# A helical minibinder against a cellobiose-specific IIB component

The starting design is a 76-residue minibinder that lays its second and third helices against the cellobiose-specific IIB component of a PTS system from Marinilactibacillus. All structures here are predictions, and each verdict on binding is computed from them rather than measured.

Target sequence: MSRKHILLICATGMSTNMLVSKMRKAAEKHKLEVNITAVSANDADARLISEEIDIILLGPQVRYMKSKFLKKVEEKQIEVHVIETKDYGMMNADKILLEVLNGTEKNTDE

Starting design: SDEEILRAAEEMSRILDRVKRENNLTADQYVEAFIEMMRIFDRLVERYPDMDEADIRRFFQLLDDVIVAYVRRILN

The predicted pose of the binder on its target:
Amino acid sequence: MSRKHILLICATGMSTNMLVSKMRKAAEKHKLEVNITAVSANDADARLISEEIDIILLGPQVRYMKSKFLKKVEEKQIEVHVIETKDYGMMNADKILLEVLNGTEKNTDE
Amino acid sequence: SDEEILRAAEEMSRILDRVKRENNLTADQYVEAFIEMMRIFDRLVERYPDMDEADIRRFFQLLDDVIVAYVRRILN
Repeated sequence: MSRKHILLICATGMSTNMLVSKMRKAAEKHKLEVNITAVSANDADARLISEEIDIILLGPQVRYMKSKFLKKVEEKQIEVHVIETKDYGMMNADKILLEVLNGTEKNTDE
Repeated sequence: SDEEILRAAEEMSRILDRVKRENNLTADQYVEAFIEMMRIFDRLVERYPDMDEADIRRFFQLLDDVIVAYVRRILN
């Protein structure tokens, strides 16, 4: 089904809220049924326990934490991806959203 | 060391100040500035994996400020 929950894990700040808003608008534009929420890295553990998450999307500022989150979800069916620095800086929400959803739809794409 | 962390913060602050004061900043110039700031931060977290949370928060704020400075400009 197409009701995936994408959790954006970023540093705190206005840029995170801007990107989430743009990604939600992109989902509406492309008629995608996804939930997009954000959390700070410090609060991510609680969110992963309290909600069913399908995709973790890391902002480039917290990419150094990727191995930590991979270990936390290694026994779960949760994908972990890092937003490219250029795409985050330009707020390329359509590209980010479509690439992560297309990647998750291809279980044999390598 | 504390000195290396301070120098990195000063370098990132200079990049932020450049973005704020450049009247004719292009999108490519902004992206290169953001990438440069990210490279500085990435080197620090690799070298200092136990870096104090206050220092990390300062770097996160610098990175957020440069994005906001540019995005607010193009929205106006």

The binder's helix 2 runs from the target's Thr85–Met90 stretch to its Pro60–Tyr64 segment. Helix 3 also meets that segment and reaches the target's Ala11–Met18 region. Each candidate carries replacements made in the best design so far, initially this one, and is compared with it.

## The contact faces of helices 2 and 3

What follows from M38A with V71L? The predicted effect is strongly negative, and no reliable pose emerges. The binder's Met38 lies against target Pro60, Gln61 and Thr85, and its Val71 against target Met18. Alanine may leave a hollow, though the larger leucine could also contribute.

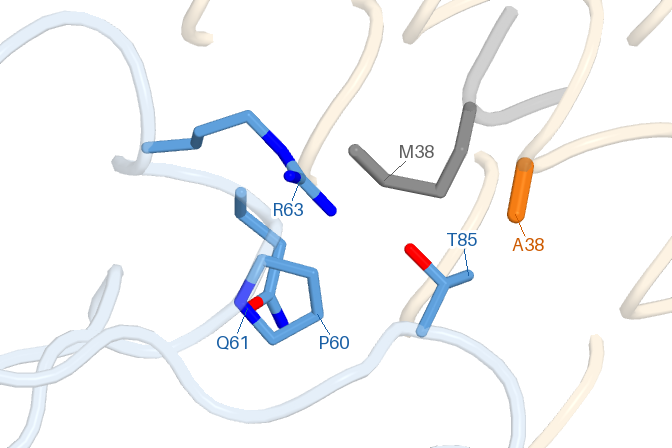
M38A beside target Pro60, Gln61, Arg63 and Thr85, with old side chains gray, new ones orange and target residues blue throughout the close-ups. Here and below, any dashes link polar atoms that lie close in one sampled model; the description keeps to bonds found in a majority of the models.

How does V68P fare? It is a far poorer predicted binder, with no dependable placement. Valine here touches target Met18 from within helix 3. Proline lacks the backbone NH that a helix needs, so it probably distorts this contact face.

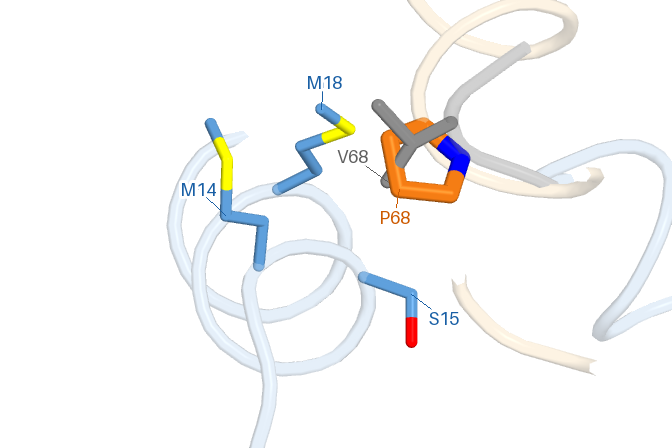
V68P overlaid on the earlier pose, near target Met14, Ser15 and Met18.

What about F41N and D64T? The calculation heavily disfavors the pair and leaves its position uncertain. The binder's Phe41 rests on target Tyr64, while its Asp64 touches target Gly13 and hydrogen-bonds to Ser15 and the Met14–Ser15 backbone. Asparagine gives up the aromatic surface, and threonine the charge that suits backbone NH groups; either could matter.

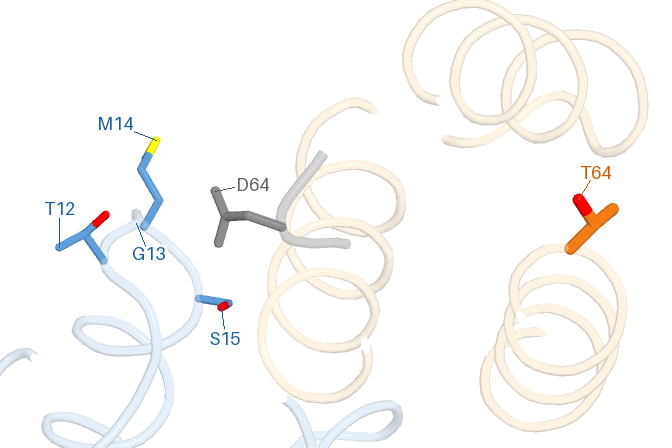
D64T overlaid on the earlier pose, near target Thr12 through Ser15.

How do F41M and V68R compare? They score far below the best design so far, without a trustworthy pose. Methionine removes the ring facing target Tyr64, and arginine brings a long, charged side chain to the greasy contact with target Met18. Their effects cannot be separated.

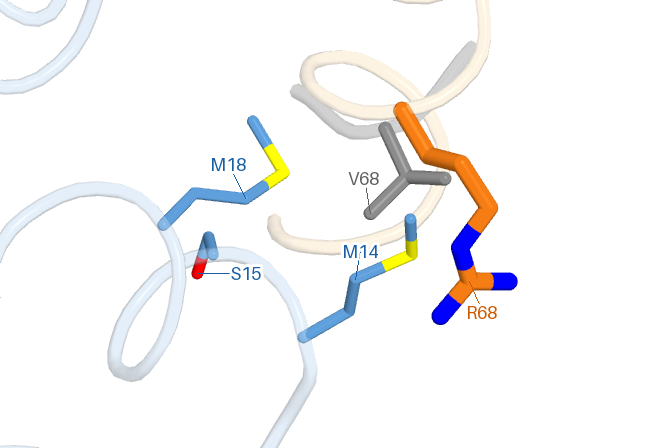
V68R near target Met14, Ser15 and Met18.

What happens with E53I, F60L and L63F? The trio is expected to reduce affinity sharply, and its docking is unresolved. Isoleucine cannot keep the binder's hydrogen bond from Glu53 to target Asn42. The other replacements shift bulk around target Gln61, which both original residues touch, perhaps spoiling the fit.

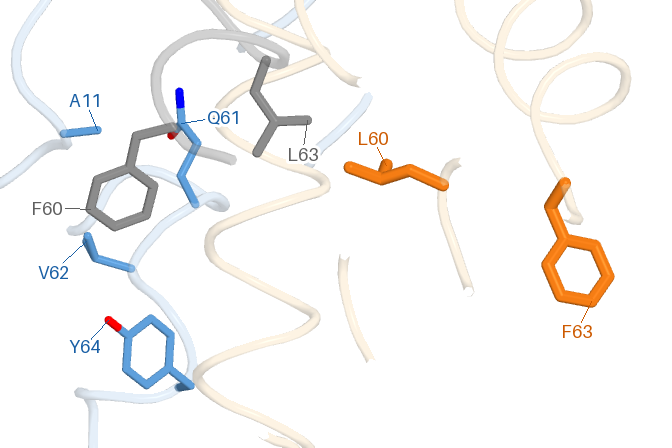
F60L and L63F overlaid on the earlier pose, near target Ala11, Gln61, Val62 and Tyr64.

## Around the target's Gln61 and Ser15

What does F60Q do? It is expected to enhance affinity and becomes the best design so far. The phenylalanine contacts target Ala11, Gln61, Val62 and Tyr64. Glutamine keeps the Ala11 contact and hydrogen-bonds to the Gln61 backbone, while the binder's Phe41 gains contact with that same target residue. Satisfying a polar backbone group appears to be worth more here than broad hydrophobic coverage.

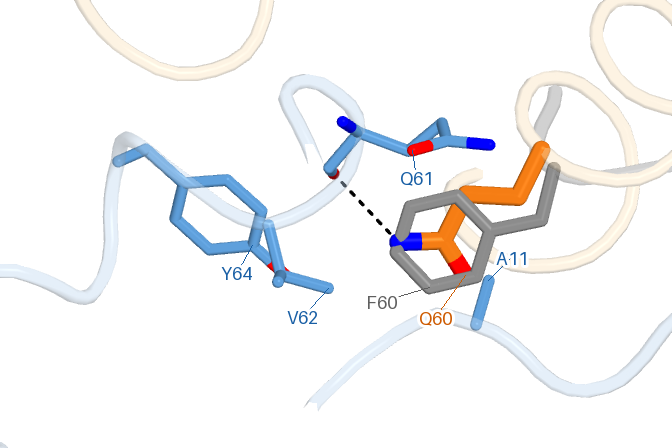
F60Q near target Ala11, Gln61, Val62 and Tyr64.

Where do M38I, D64W and I67F lead? The result is a much poorer predicted binder with no credible pose. Branched isoleucine replaces the flexible methionine beside target Pro60, and tryptophan removes the carboxylate at target Ser15. Phenylalanine enlarges the binder's Ile67, which sits against target Ser15 and Tyr88. Crowding is plausible, but no replacement can be singled out.

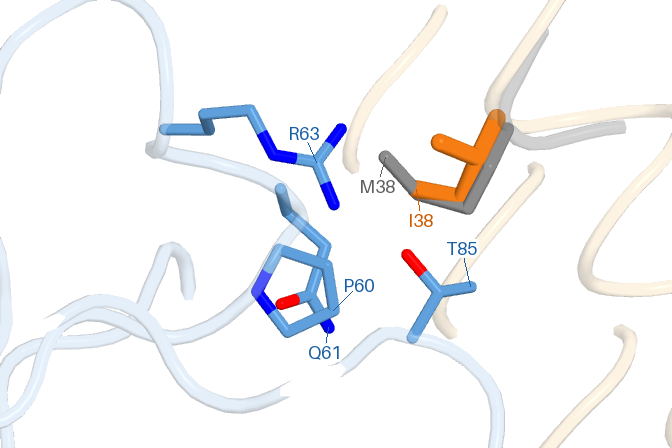
M38I near target Pro60, Gln61, Arg63 and Thr85.

What is the effect of V45D with D64M? It is strongly negative in the prediction, which settles on no firm arrangement. Aspartate puts a charge where valine meets target Tyr64, and methionine cannot reproduce the hydrogen bonds around target Ser15. Both may be chemical mismatches.

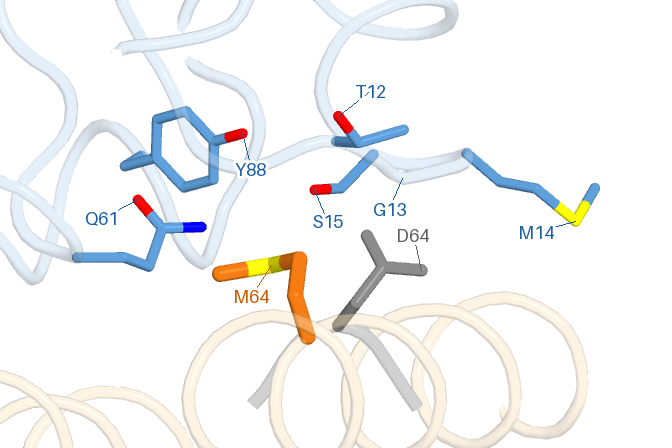
D64M overlaid on the earlier pose, near target Thr12 through Ser15, Gln61 and Tyr88.

How do D42Y, D64S and V71M perform? This candidate scores far below the best design so far and cannot be placed with confidence. Tyrosine forfeits the salt bridge from the binder's Asp42 to target Arg63, serine offers target Ser15 a shorter, uncharged partner, and methionine lengthens the side chain facing target Met18. Removing two interface carboxylates may be the main cost.

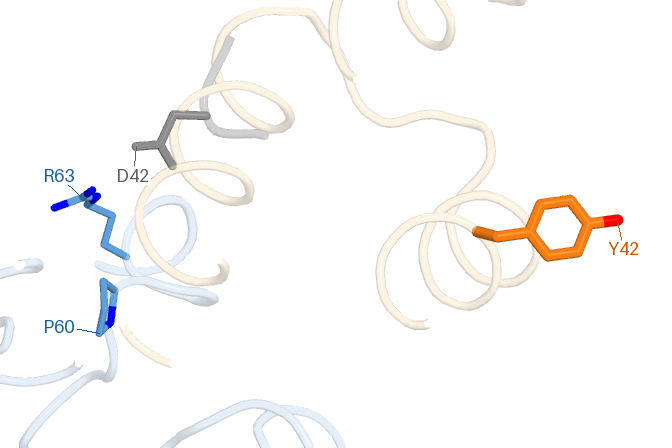
D42Y overlaid on the earlier pose, near target Pro60 and Arg63.

## Helix 2 and the Thr85–Met90 stretch

What comes of V31E and M38Q? The calculation strongly disfavors them. Like valine, the binder's Glu31 touches target Lys86 and Met90. Its Gln38 hydrogen-bonds to the target's Pro60 backbone and keeps Thr85 but loses Gln61, and its Ala27 leaves target Met90. The new bond apparently cannot repay making two hydrophobic positions polar.

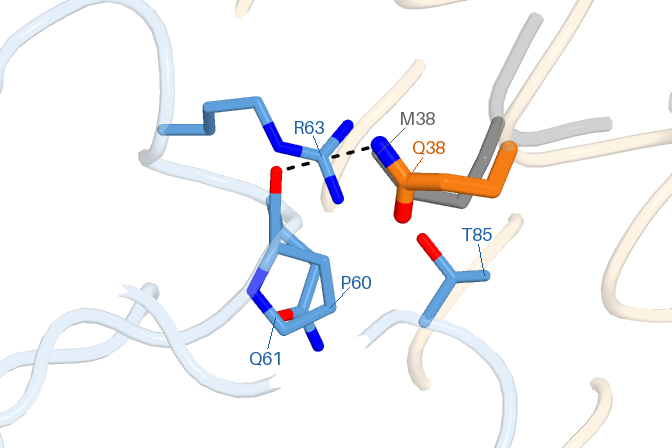
M38Q near target Pro60, Gln61, Arg63 and Thr85.

What comes of V31L and F34Y? This pair is a better predicted binder and is carried forward. Leucine still meets target Lys86 and Met90, and tyrosine still meets target Thr85 and Gly89, while the binder's Ala27 loses target Met90. Leucine may fill the space more fully, but the contacts do not explain the gain.

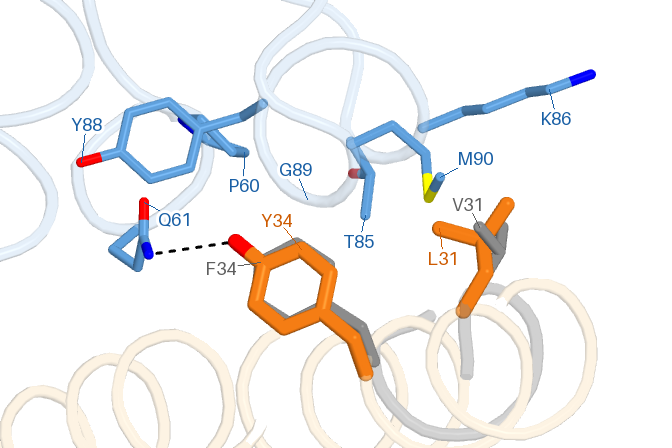
F34Y and V31L near target Pro60, Gln61, Thr85, Lys86, Gly89 and Met90.

How do L31Y and F41Y fare? Predicted affinity is about unchanged, so neither is kept. The binder's Tyr31 retains leucine's partners, and its Tyr41 trades contact with target Tyr64 for a hydrogen bond to the Gln61 backbone. Elsewhere, binder Tyr34 bonds to the target backbone at Thr85 and Gly89, while binder Met38 loses target Gln61. Gains and losses may cancel.

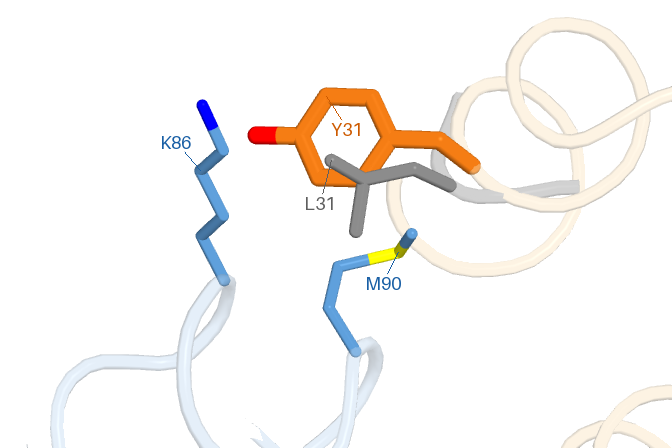
L31Y near target Lys86 and Met90.

## The Met14 and Gln61 sides and the periphery

What do D64H and V71W produce? They score about level with the best design so far, which stays. Histidine gives up aspartate's hydrogen bonds and simply rests on target Met14, which the binder's Arg72 now also touches. Tryptophan extends beyond target Met18 to Met90 and Met91 and bonds to the Gly89 backbone. That wider reach may offset the lost bonds, so aspartate is evidently not indispensable.

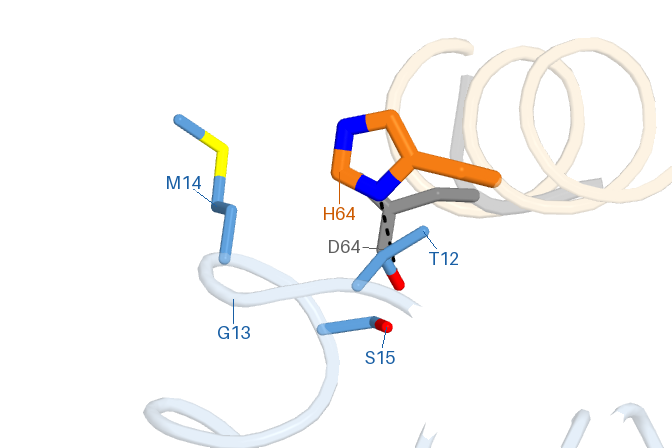
D64H near target Thr12 through Ser15.

What does F41L do alone? It is expected to reduce affinity and is set aside. Leucine keeps target Gln61 but loses Tyr64, and added contact between binder Gln60 and target Gln61 does not make up for it. Tyrosine at this position also lost target Tyr64, but kept a ring and added a hydrogen bond; leucine's lack of both may explain the drop.

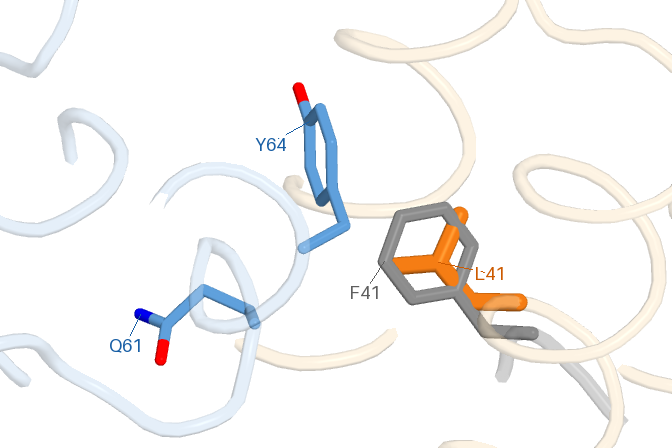
F41L near target Gln61 and Tyr64.

How do E11R, N23P and L63I compare? The calculation favors them, making this the best design so far. Neither binder position 11, in helix 1, nor 23, in a loop, steadily touches the target before or after, and isoleucine keeps leucine's contact with target Gln61. Binder Tyr34 gains a bond to the target's Thr85 backbone, and binder Val71 and Arg72 reach target Met91 and Met14, respectively. The helices may settle differently, though no single replacement can be credited.

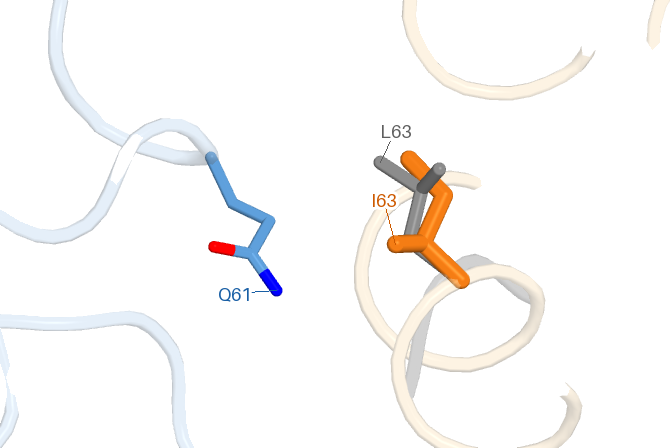
L63I beside target Gln61.

What follows from Y34F with Y70K? The predicted effect is negative, and both are dropped. Phenylalanine still touches target Thr85 and Gly89 but lacks the hydroxyl that bonds to the Thr85 backbone. Binder position 70 only grazes target Met90 with either residue, yet binder Val68, Val71 and Arg72 lose target Met18, Met91 and Met14, respectively. The missing hydroxyl may matter, as may a shift in helix 3.

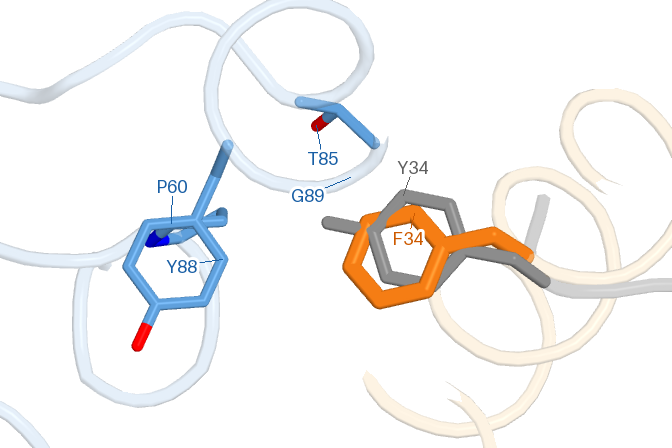
Y34F near target Pro60, Thr85, Tyr88 and Gly89.

What happens with D42P and I67A? The candidate is a far poorer predicted binder, with no convincing pose. Proline removes the salt bridge to target Arg63 and probably strains helix 2, while alanine withdraws bulk from target Ser15 and Tyr88. Either could account for the fall.

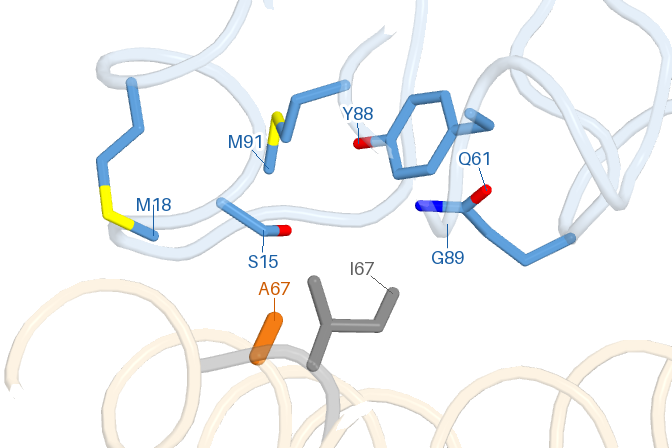
I67A near target Ser15, Met18, Gln61, Tyr88, Gly89 and Met91.

## The whole interface

The overall best design carries E11R, N23P, V31L, F34Y, F60Q and L63I. It is a far better predicted binder than the start, and its interface is modelled with confidence.

Final design: SDEEILRAAERMSRILDRVKREPNLTADQYLEAYIEMMRIFDRLVERYPDMDEADIRRFQQLIDDVIVAYVRRILN

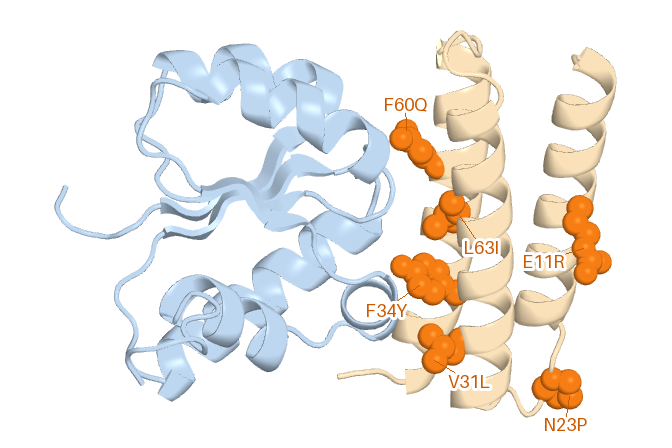
The final complex, with the target pale blue, the binder pale orange and side chains that differ from the start as orange spheres.

The predictions favor a hydrophobic face with polar groups aimed at the target's backbone. On the binder's helix 2, that means Leu31 against target Lys86 and Met90, flexible Met38 against target Pro60, Gln61 and Thr85, and an aromatic residue at 41 with Val45 beside target Tyr64. On helix 3, aliphatic residues at 63, 67, 68 and 71 cover target Gln61, Tyr88 and the methionines at 14, 18 and 91.

The favored polar contacts join binder Gln60 to the target's Gln61 backbone, binder Tyr30 and Tyr34 to the backbone of target Gly89 and Thr85, binder Asp42 to target Arg63, and binder Asp64 to target Met14 and Ser15. Giving up that last aspartate is tolerated only in the candidate pairing histidine there with Trp71.

The calculations disfavor proline within the contact helices and leucine at binder position 41. They also argue against charging hydrophobic contacts or shrinking the binder's Met38 and Ile67, although that evidence comes from combined replacements.